The target was a DUF3509 domain-containing protein from Pseudomonadaceae.

Target sequence: MQFEYDNENLMMALELYKNKRIAIQLTCETGEPYSVLTTNIVDAVLADDEVCISDWNHPADLLEVVLASGRFEDTLAKRRTGFVDAPVWRIKCPELLAEIARLRS

Starting antibody Fv, numbered sequentially along its heavy (H:) and light (L:) chains: VH: QVQLVQSGAEVKKPGSSVKVSCKASGGFSDDDVIHWVRQAPGQGLEWMGGIKLLNDKTDYNQRFKGRVTITADESTSTAYMELSSLRSEDTAVYYCARSSLLTISLIAMRYWGQGTLVTVSS VL: DIVMTQTPLSLSVTPGQPASISCRSSQSLQASKKIHSLHWYLQKPGQSPQLLIYFASNRYSGVPDRFSGSGSGTDFTLKISRVEAEDVGVYYCMQSLQTPHTFGQGTKLEIK

Backbone model:
């Protein structure tokens, strides 16, 4: 899953955390790690299609680009981790949802 | 602030195995990658493999394929490297090193353990 | 495997003088338009390696500004504008573009 940011082509790589929650890693086209979009708040209550976002680790304009793609919906909910509150996003993209279903099978 | 503390030096016979531990005093994060790098006496650095803590996926240098196993225990914040079928050329200092997938500025191996000397002799 | 070649393998430098270390890779280390997966480490005598420069040109936190990195593609350079006694040790370049990650042979820096 590809998108442009700051004149770079970035990829979304989907994996599962050990607790089976969704991990979304951002990578360069070549696979070089760029960042992790999500954060794993183990005790947070989430729907199966929701993720906590590590927004303190990302520029706001990067997150705006990702949301503007329509692949995610900001639920406006938050979950506490340490000293910060992580936004909760819902995954809307059919391709991402299909990949999540494959990872969970 | 973050220290990686490794287990002590070991003397091993050829054909045996060694398991080196690496404890993070400040704890592990799901976003961490733990690498193992070795250095034979008077030689350069050699990457052996690594483990992504978010899902325990490993990647190994094929030179060591079949002999190296890397694991992690997040409850104790300790990573392990086990090298089997030891040979004299495996005599080296073994380092653990830590990077993070969290942001691009943290992706390089920023924190290194003190090293563990493993001597393989008859 | 990507082969990393450092030159020179040894430097002897008068304090206060510049030093320059070259690292060449067997294939391009360009991961994206802006990112080259090349890093520099220093191993001081008796110590573990420490990160100096990441992604070719970014100084790691706490690294003095006399250290700088540059380069692209297959050719990279570490420069020390004024060598100090604390800079002695072995300098390694390393690529992280693909596994196995590989290091150069090292460049030993000594003070004359």
């Amino acid at each position: 899953m590809q998108f442009e940011y700051d004149n770079e082509n970035l990829m979304m790589a989907l994996e599962l955390y050990k607790n089976k929650r969704i991990a979304i890693q951002l990578t360069c086209e070549t696979g070089e790690p760029y960042s992790v979009l999500t954060t794993n708040i183990v005790d947070a209550v989430l729907a199966d299609d929701e993720v906590c976002i590590s927004d303190w680790n990302h520029p706001a304009d990067l997150l705006e680009v990702v949301l503007a793609s329509g692949r995610f919906e900001d639920t406006l909910a938050k979950r506490r981790t340490g000293f910060v509150d992580a936004p909760v996003w819902r995954i809307k993209c059919p391709e991402l949802l299909a990949e999540i279903a494959r990872l969970r099978s | 602030q973050v220290q990686l503390v490794q287990s002590g030096a070991e003397v091993k016979k050829p054909g045996s195995s060694v398991k080196v531990s690496c404890k993070a005093s400040g704890g592990f994060s799901d976003d961490d990658v733990i690498h193992w790098v070795r250095q034979a006496p008077g030689q350069g650095l050699e990457w052996m493999g690594g483990i992504k803590l978010l899902n325990d996926k490993t990647d190994y240098n094929q030179r060591f394929k079949g002999r190296v196993t890397i694991t992690a225990d997040e409850s104790t914040s300790t990573a392990y490297m086990e090298l089997s079928s030891l040979r004299s050329e495996d005599t080296a200092v073994y380092y653990c090193a830590r990077s993070s997938l969290l942001t691009i500025s943290l992706i390089a191996m920023r924190y290194w353990g003190q090293g563990t000397l493993v001597t393989v002799s008859s | 495997d990507i082969v990393m070649t450092q030159t020179p393998l040894s430097l002897s430098v008068t304090p206060g003088q510049p030093a320059s270390i070259s690292c060449r890779s067997s294939q391009s280390l360009q991961a994206s338009k802006k990112i080259h997966s090349l890093h520099w480490y220093l191993q001081k005598p008796g110590q573990s390696p420490q990160l100096l420069i990441y992604f070719a040109s970014n100084r790691y936190s706490g690294v003095p500004d006399r250290f700088s990195g540059s380069g692209s593609g297959t050719d990279f350079t570490l420069k020390i504008s004024r060598v100090e006694a604390e800079d002695v040790g072995v300098y390694y370049c390393m690529q992280s573009l693909q596994t196995p990650h590989t290091f150069g042979q090292g460049t030993k820096l000594e003070i004359k």

All structures and binding outcomes described here were computed rather than measured.

## Variant 1: H:L101Y

H:L101, in CDR-H3, rested against target P33 and paired its backbone with that of target V36. The H:L101Y variant was built from the starting design, the first incumbent, and was predicted to be the weaker binder. It could not be placed reliably, so crowding of the backbone pairing by the larger ring was only a possible explanation.

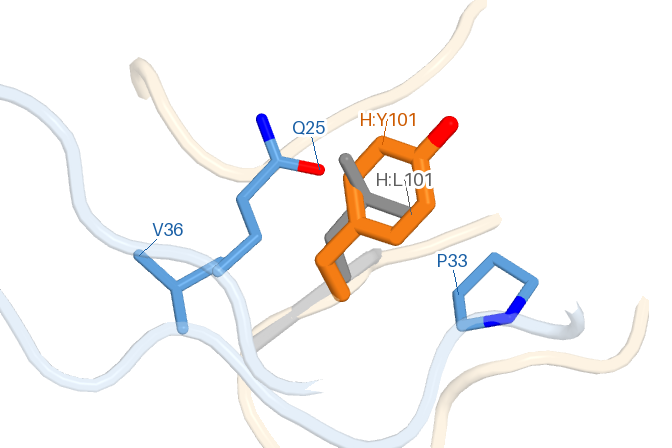
H:L101Y with target Q25, P33 and V36, showing the old side chain in gray, the new one in orange and target residues in blue. Dashes in these pictures mark polar contacts in a single prediction; the text follows the consensus of the predictions, so the two can differ.

## Variant 2: H:L53I/H:L54D

In CDR-H2, H:L53 grazed target K18, while H:L54 lay against target E15 and Y17 and hydrogen-bonded to the K18 backbone. Judged against the incumbent, H:L53I/H:L54D conferred greatly diminished predicted binding. No dependable pose emerged. An aspartate beside E15 may have been repelled, though neither mutation was tested alone.

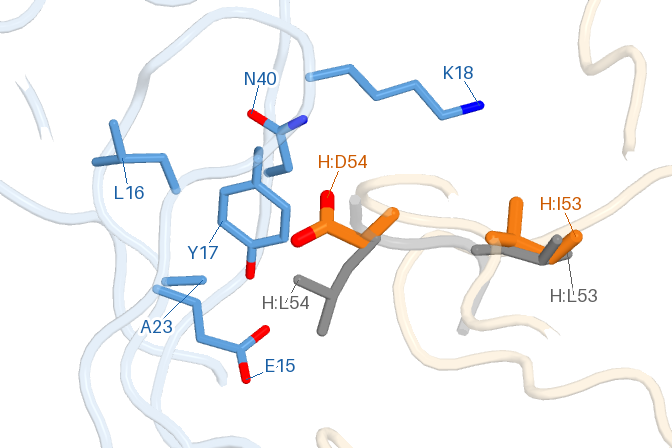
H:L53I/H:L54D laid onto the incumbent's pose, with target E15, Y17 and K18.

## Variant 3: H:L53V/L:A31V

This variant changed the peripheral H:L53 together with L:A31 of CDR-L1, which touched target E32 and bonded through its backbone to target T30. The computed consequence was that binding worsened sharply. The pose was uncertain, but a branched valine may have needed more room than the alanine site offered.

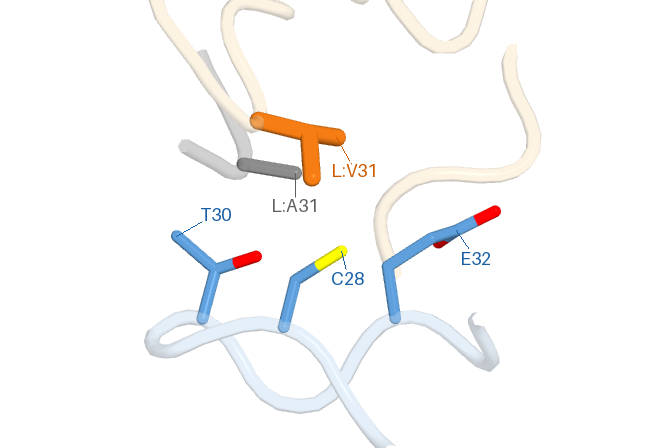
L:A31V with target C28, T30 and E32.

## Variant 4: H:D30F/L:A31Y

H:D30, in CDR-H1, leaned on target Y17 and hydrogen-bonded to target N40, while L:A31 sat by target T30 and E32. With both made aromatic, the binder was expected to bind far less strongly. No reliable complex was obtained. Phenylalanine could not supply a side-chain hydrogen bond, and tyrosine plausibly overfilled the alanine site.

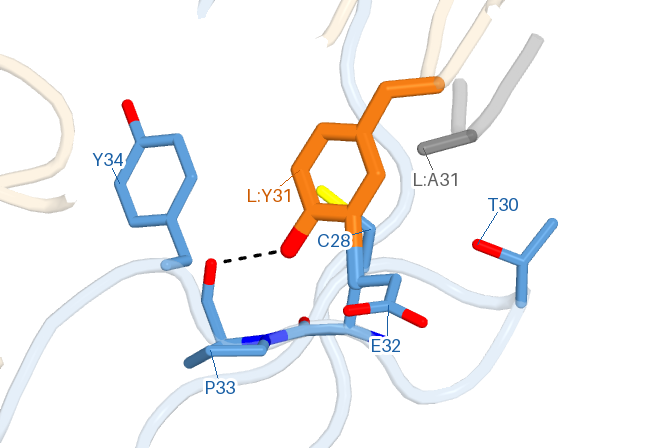
L:A31Y with target C28, T30, E32 and Y34.

## Variant 5: H:L54M/L:L97H

H:L54 contacted target E15, Y17 and K18, whereas L:L97 of CDR-L3 only brushed target T30 and E32. Judged against the incumbent, this variant's modelled hold was firmer, and both mutations were carried forward.

L:H97 settled against T30 and E32 and hydrogen-bonded to E32, which lost its bond to L:S96. H:M54 kept the Y17 contact and K18 backbone bond but left E15, and L:A31 reached target C28. Histidine probably suited its polar neighbours better than leucine had, although its share of the gain was not isolated.

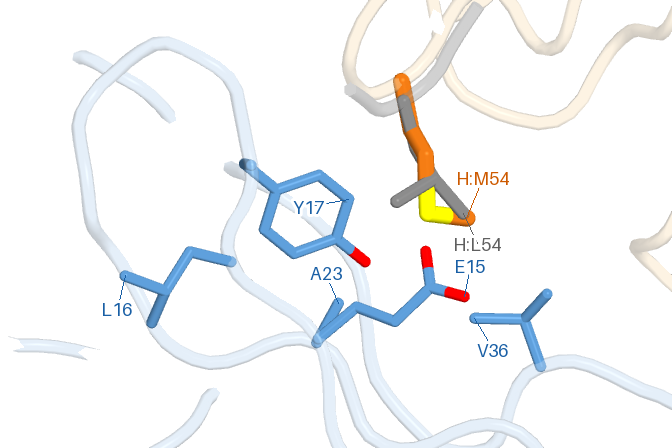
H:L54M with target E15, Y17 and V36.

## Variant 6: H:I107V

H:I107, in CDR-H3, lay across target P33 and Y34. Built from the new incumbent, the H:I107V variant was predicted to be neither stronger nor weaker, and was not kept. Valine reached only P33, and L:K34 lost its bonds to target D6, suggesting that the lost contacts were dispensable here.

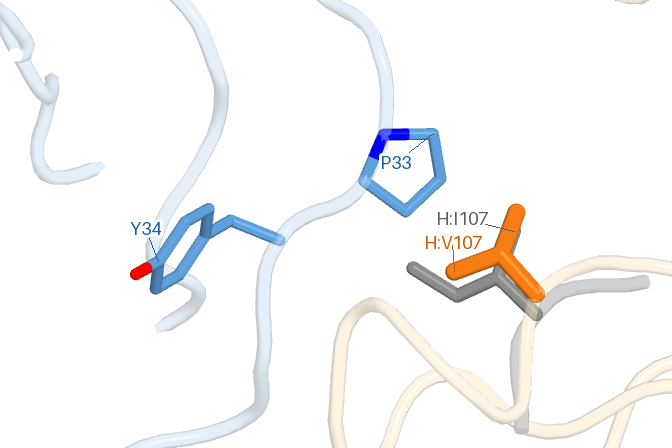
H:I107V with target P33 and Y34.

## Variant 7: H:D30E

H:D30E lengthened the acid that met target Y17 and N40. Relative to the incumbent, it conferred essentially no change in predicted binding and was set aside. Glutamate left Y17, and H:T103 left target N57, but the preserved N40 hydrogen bond and added packing there may have compensated.

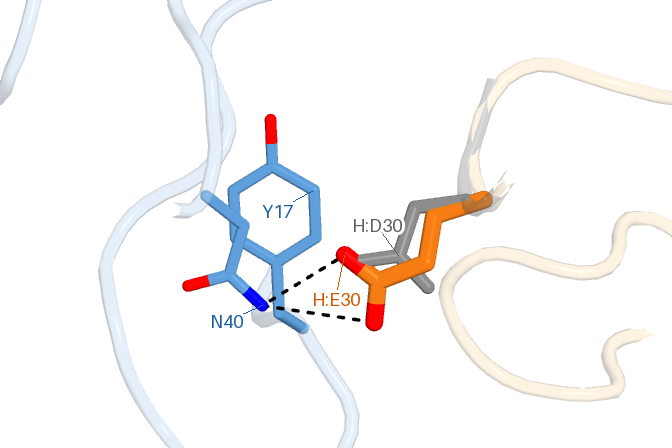
H:D30E with target Y17 and N40.

## Variant 8: L:A31N/L:H97K

L:A31 nestled among target C28, T30 and E32, and L:H97 touched T30 and bonded to E32. When both were replaced, computed binding worsened greatly. L:N31 retained only the E32 contact, while L:K97 hardly reached that acid despite its opposite charge. H:L101 and H:L102 also lost their backbone bonds to target V36, suggesting that the disturbance spread across the interface.

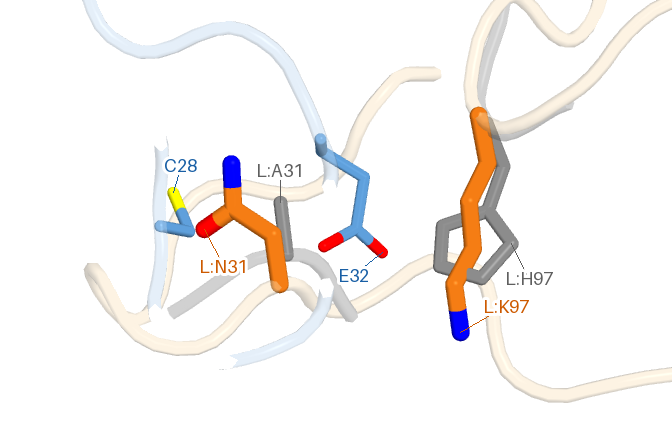
L:A31N/L:H97K with target C28 and E32, the incumbent laid onto the variant's pose.

## Variant 9: H:M54I/L:K33F

H:M54 met target Y17 and the K18 backbone, while L:K33 of CDR-L1 touched target N7 and bonded through its backbone to target E8. So mutated, the binder was predicted to bind much less strongly. Its placement was too uncertain to show why. Branching at H:54 or losing a positive charge near E8 could each have contributed.

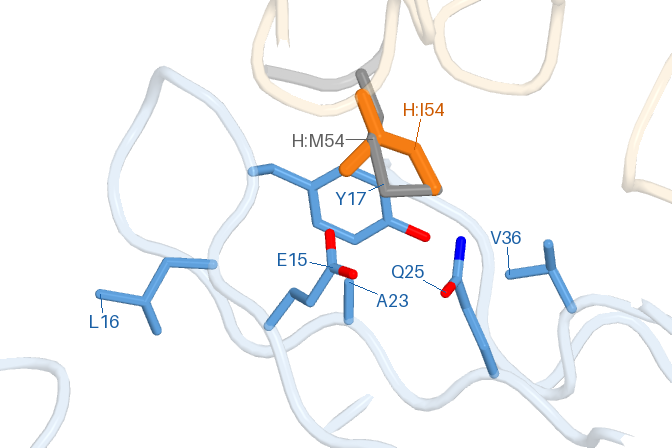
H:M54I with target Y17, Q25 and V36.

## Variant 10: L:S37D

L:S37, in CDR-L1, hydrogen-bonded to target E32. Compared with the incumbent's, the L:S37D variant's predicted hold was looser. Aspartate put a negative charge against E32, and L:K34 lost its contacts with target E8 and the D6 backbone. Trading a hydrogen bond for repulsion was the likely cause.

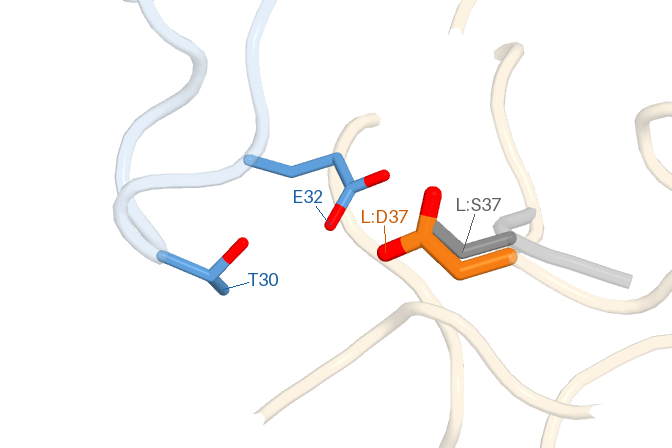
L:S37D with target T30 and E32.

## Variant 11: H:D56T/L:S32D

H:D56 of CDR-H2 formed a salt bridge with target K18, and L:S32 of CDR-L1 hydrogen-bonded to target E8. Built from the incumbent, this variant was the weaker binder in the prediction. Threonine still touched K18 but could not pair with its charge, aspartate sat against the like-charged E8, and H:I107 left target Y34. Either electrostatic change could have explained the decline.

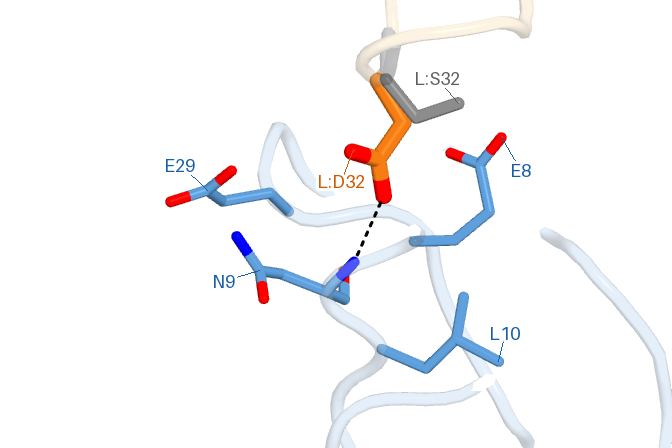
L:S32D with target E8, N9 and E29.

## Variant 12: L:S32I/L:S37T

These serines bonded to target E8 and E32, respectively. Judged against the incumbent, L:S32I/L:S37T conferred much poorer computed binding. There was no trustworthy pose to inspect. Isoleucine lacked a hydroxyl for E8, and threonine's extra methyl may have fitted badly at L:37.

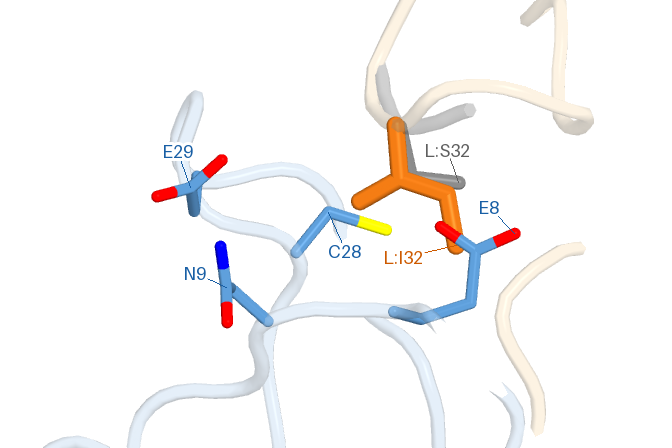
L:S32I laid onto the incumbent's pose, with target E8, C28 and E29.

## Variant 13: H:L101Y/H:L102Y

Both CDR-H3 leucines paired with the backbone of target V36, with H:L101 also touching target P33 and H:L102 target N57. The predicted consequence of the tyrosines was that binding worsened. H:Y101 found no stable partner, and H:Y102 only skimmed target W56 and N57. The V36 pairing vanished, as did the backbone bond from H:I104 to target Y34, suggesting that the rings displaced the loop from the target strand.

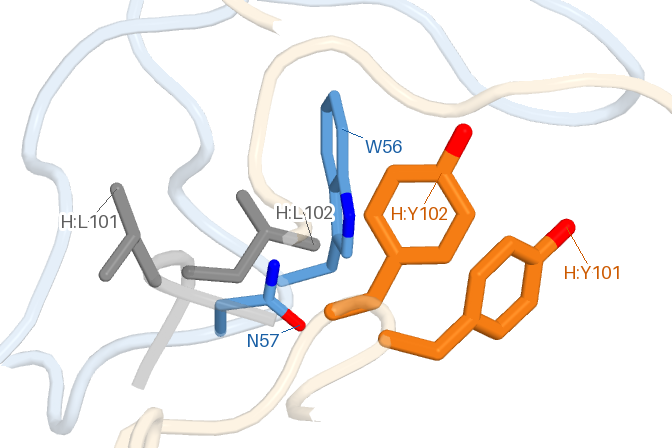
H:L101Y/H:L102Y with target W56 and N57, the incumbent laid onto the variant's pose.

## Variant 14: H:N55Y/L:H97E

H:N55 of CDR-H2 hydrogen-bonded to target E15, as L:H97 did to target E32. With these mutations, the binder was expected to bind less strongly. Tyrosine lay against target E15 and A23 and bonded to Q25, while glutamate bonded to target T30. H:K57 replaced H:K52 in the E15 salt bridge and L:S96 regained E32, but H:D30 lost target Y17 and N40. The new contacts apparently did not repay those surrendered.

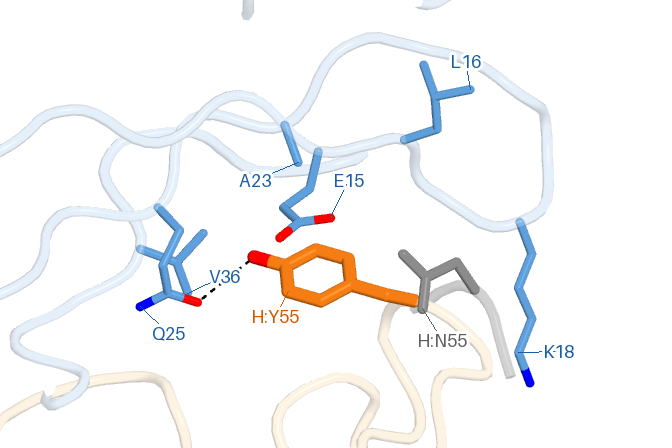
H:N55Y with target E15, A23 and Q25.

## Variant 15: H:I107N/L:S32T

H:I107 covered target P33 and Y34, and L:S32 bonded to target E8. Against the incumbent, this variant's modelled hold was firmer, and it became the new incumbent.

Asparagine hydrogen-bonded to the P33 backbone, while threonine fitted against target E8 and C28 without the serine's hydrogen bond. L:K33 gained contacts with E8 and the target N7 backbone as L:K34 gave up some with target D6 and E8. The new backbone bond, the snugger CDR-L1 fit or both may have helped.

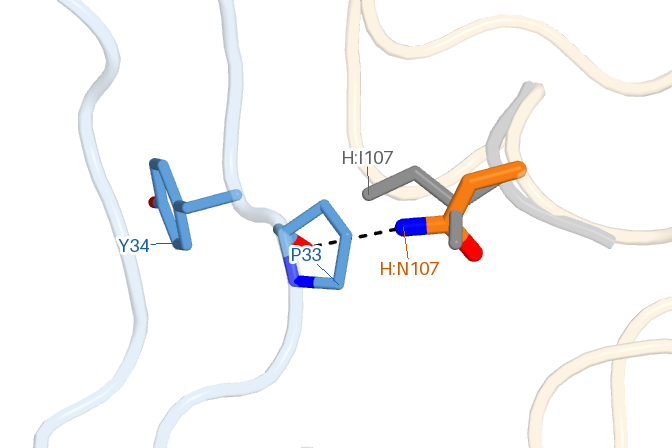
H:I107N with target P33 and Y34.

## Variant 16: H:M54F/H:D56Q

H:M54 now spanned target Y17, Q25 and V36, and H:D56 still paired with target K18. The variant built by replacing both was predicted to be a far weaker binder. It gave no convincing pose. A rigid ring may have fitted poorly where flexible methionine had lain, and neutral glutamine could not maintain the salt bridge.

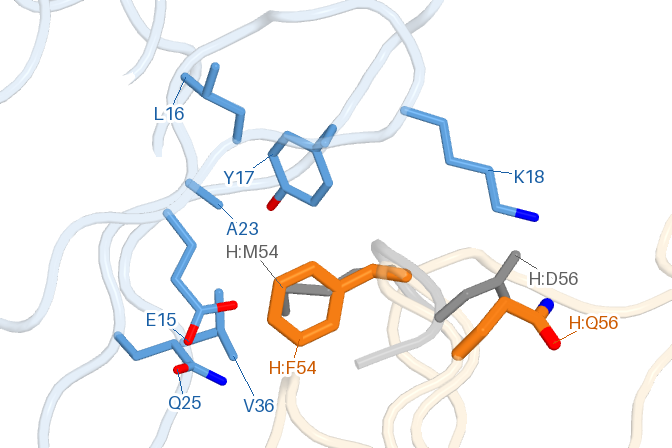
H:M54F/H:D56Q with target Y17, K18, Q25 and V36.

## Variant 17: H:D31S/H:I104L

H:D31 of CDR-H1 lightly touched target Y17 and V36, while H:I104 of CDR-H3 lay against target Y34 and paired with its backbone. Judged against the incumbent, H:D31S/H:I104L conferred diminished predicted binding. Serine still grazed V36 and leucine kept the Y34 interactions, so the contacts did not explain the loss.

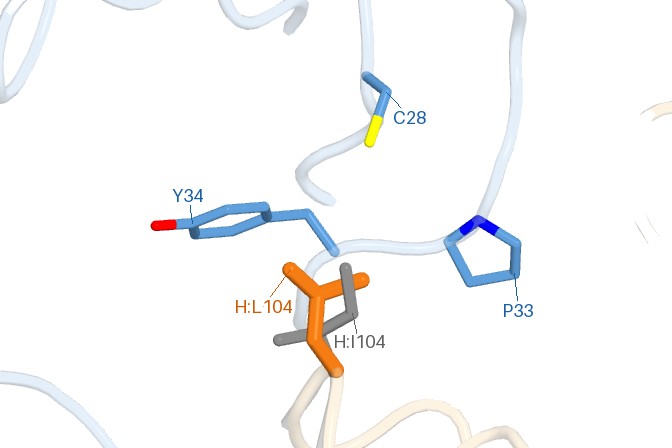
H:I104L with target C28, P33 and Y34.

## Variant 18: H:L102A

H:L102 touched target N57 and paired its backbone with target V36. On trimming it to alanine, computed binding improved, and the mutation was kept. Alanine gave up N57 but preserved the backbone bond. H:D31 closed onto V36, the L:A31 backbone bonded to target T30, and L:T32 bonded to target E8. Removing bulk probably let the other loops seat more closely.

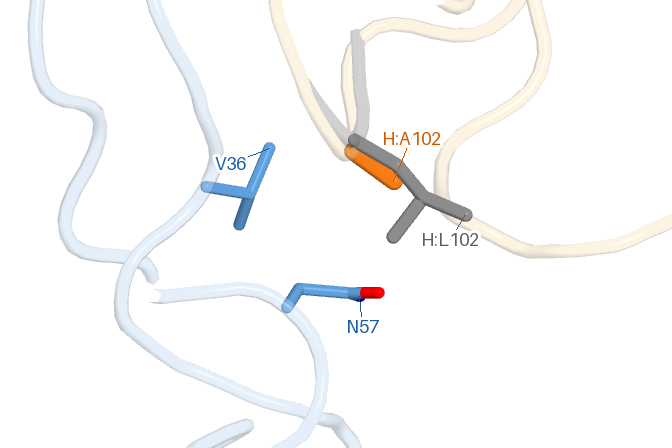
H:L102A with target V36 and N57.

## Final design and target preferences

The best design carried H:L54M/H:L102A/H:I107N/L:S32T/L:L97H. It was predicted to bind far better than the start, with a confidently modelled interface.

Final sequence: VH: QVQLVQSGAEVKKPGSSVKVSCKASGGFSDDDVIHWVRQAPGQGLEWMGGIKLMNDKTDYNQRFKGRVTITADESTSTAYMELSSLRSEDTAVYYCARSSLATISLNAMRYWGQGTLVTVSS VL: DIVMTQTPLSLSVTPGQPASISCRSSQSLQATKKIHSLHWYLQKPGQSPQLLIYFASNRYSGVPDRFSGSGSGTDFTLKISRVEAEDVGVYYCMQSHQTPHTFGQGTKLEIK

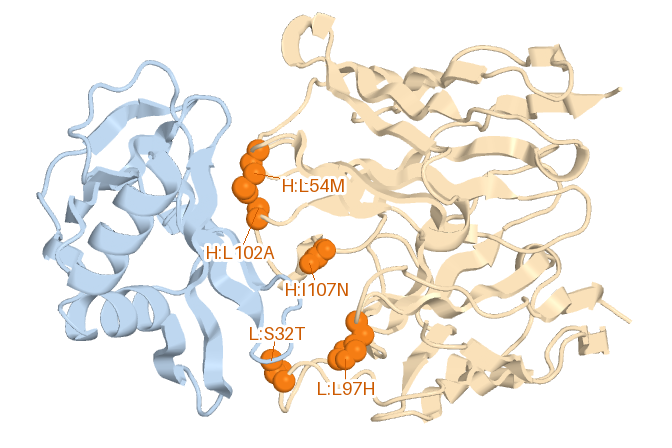
The final complex, with the target pale blue, the binder pale orange and side chains that differ from the start as orange spheres.

The predictions favored a CDR-H3 that paired its backbone with target Y34 and V36 through H:101, H:102 and H:104. Leucine, alanine and isoleucine, respectively, did best there, while tyrosine at H:101 was unfavorable. H:107 tolerated valine and, in a jointly improved variant, an asparagine that bonded to the target P33 backbone.

Around target E8 and E32, they favored alanine at L:31, small hydroxyl side chains at L:32 (serine or threonine) and L:37 (serine), and histidine at L:97, with L:K33 and L:K34 retained along target D6 to E8. Every variant that enlarged L:31 or put an acid at L:32, L:37 or L:97 fared worse, though only L:S37D was tested alone.

Around target E15 to K18, the favored designs had methionine or leucine at H:54, H:K52 and H:N55 facing E15, and H:D56 and framework H:E74 facing K18. Either acid served at H:30, opposite target N40. Variants with aspartate, isoleucine or phenylalanine at H:54 all did far worse, each alongside another mutation. Overall, the predictions favored avoiding like charges beside the target's glutamates and added bulk where the backbones met.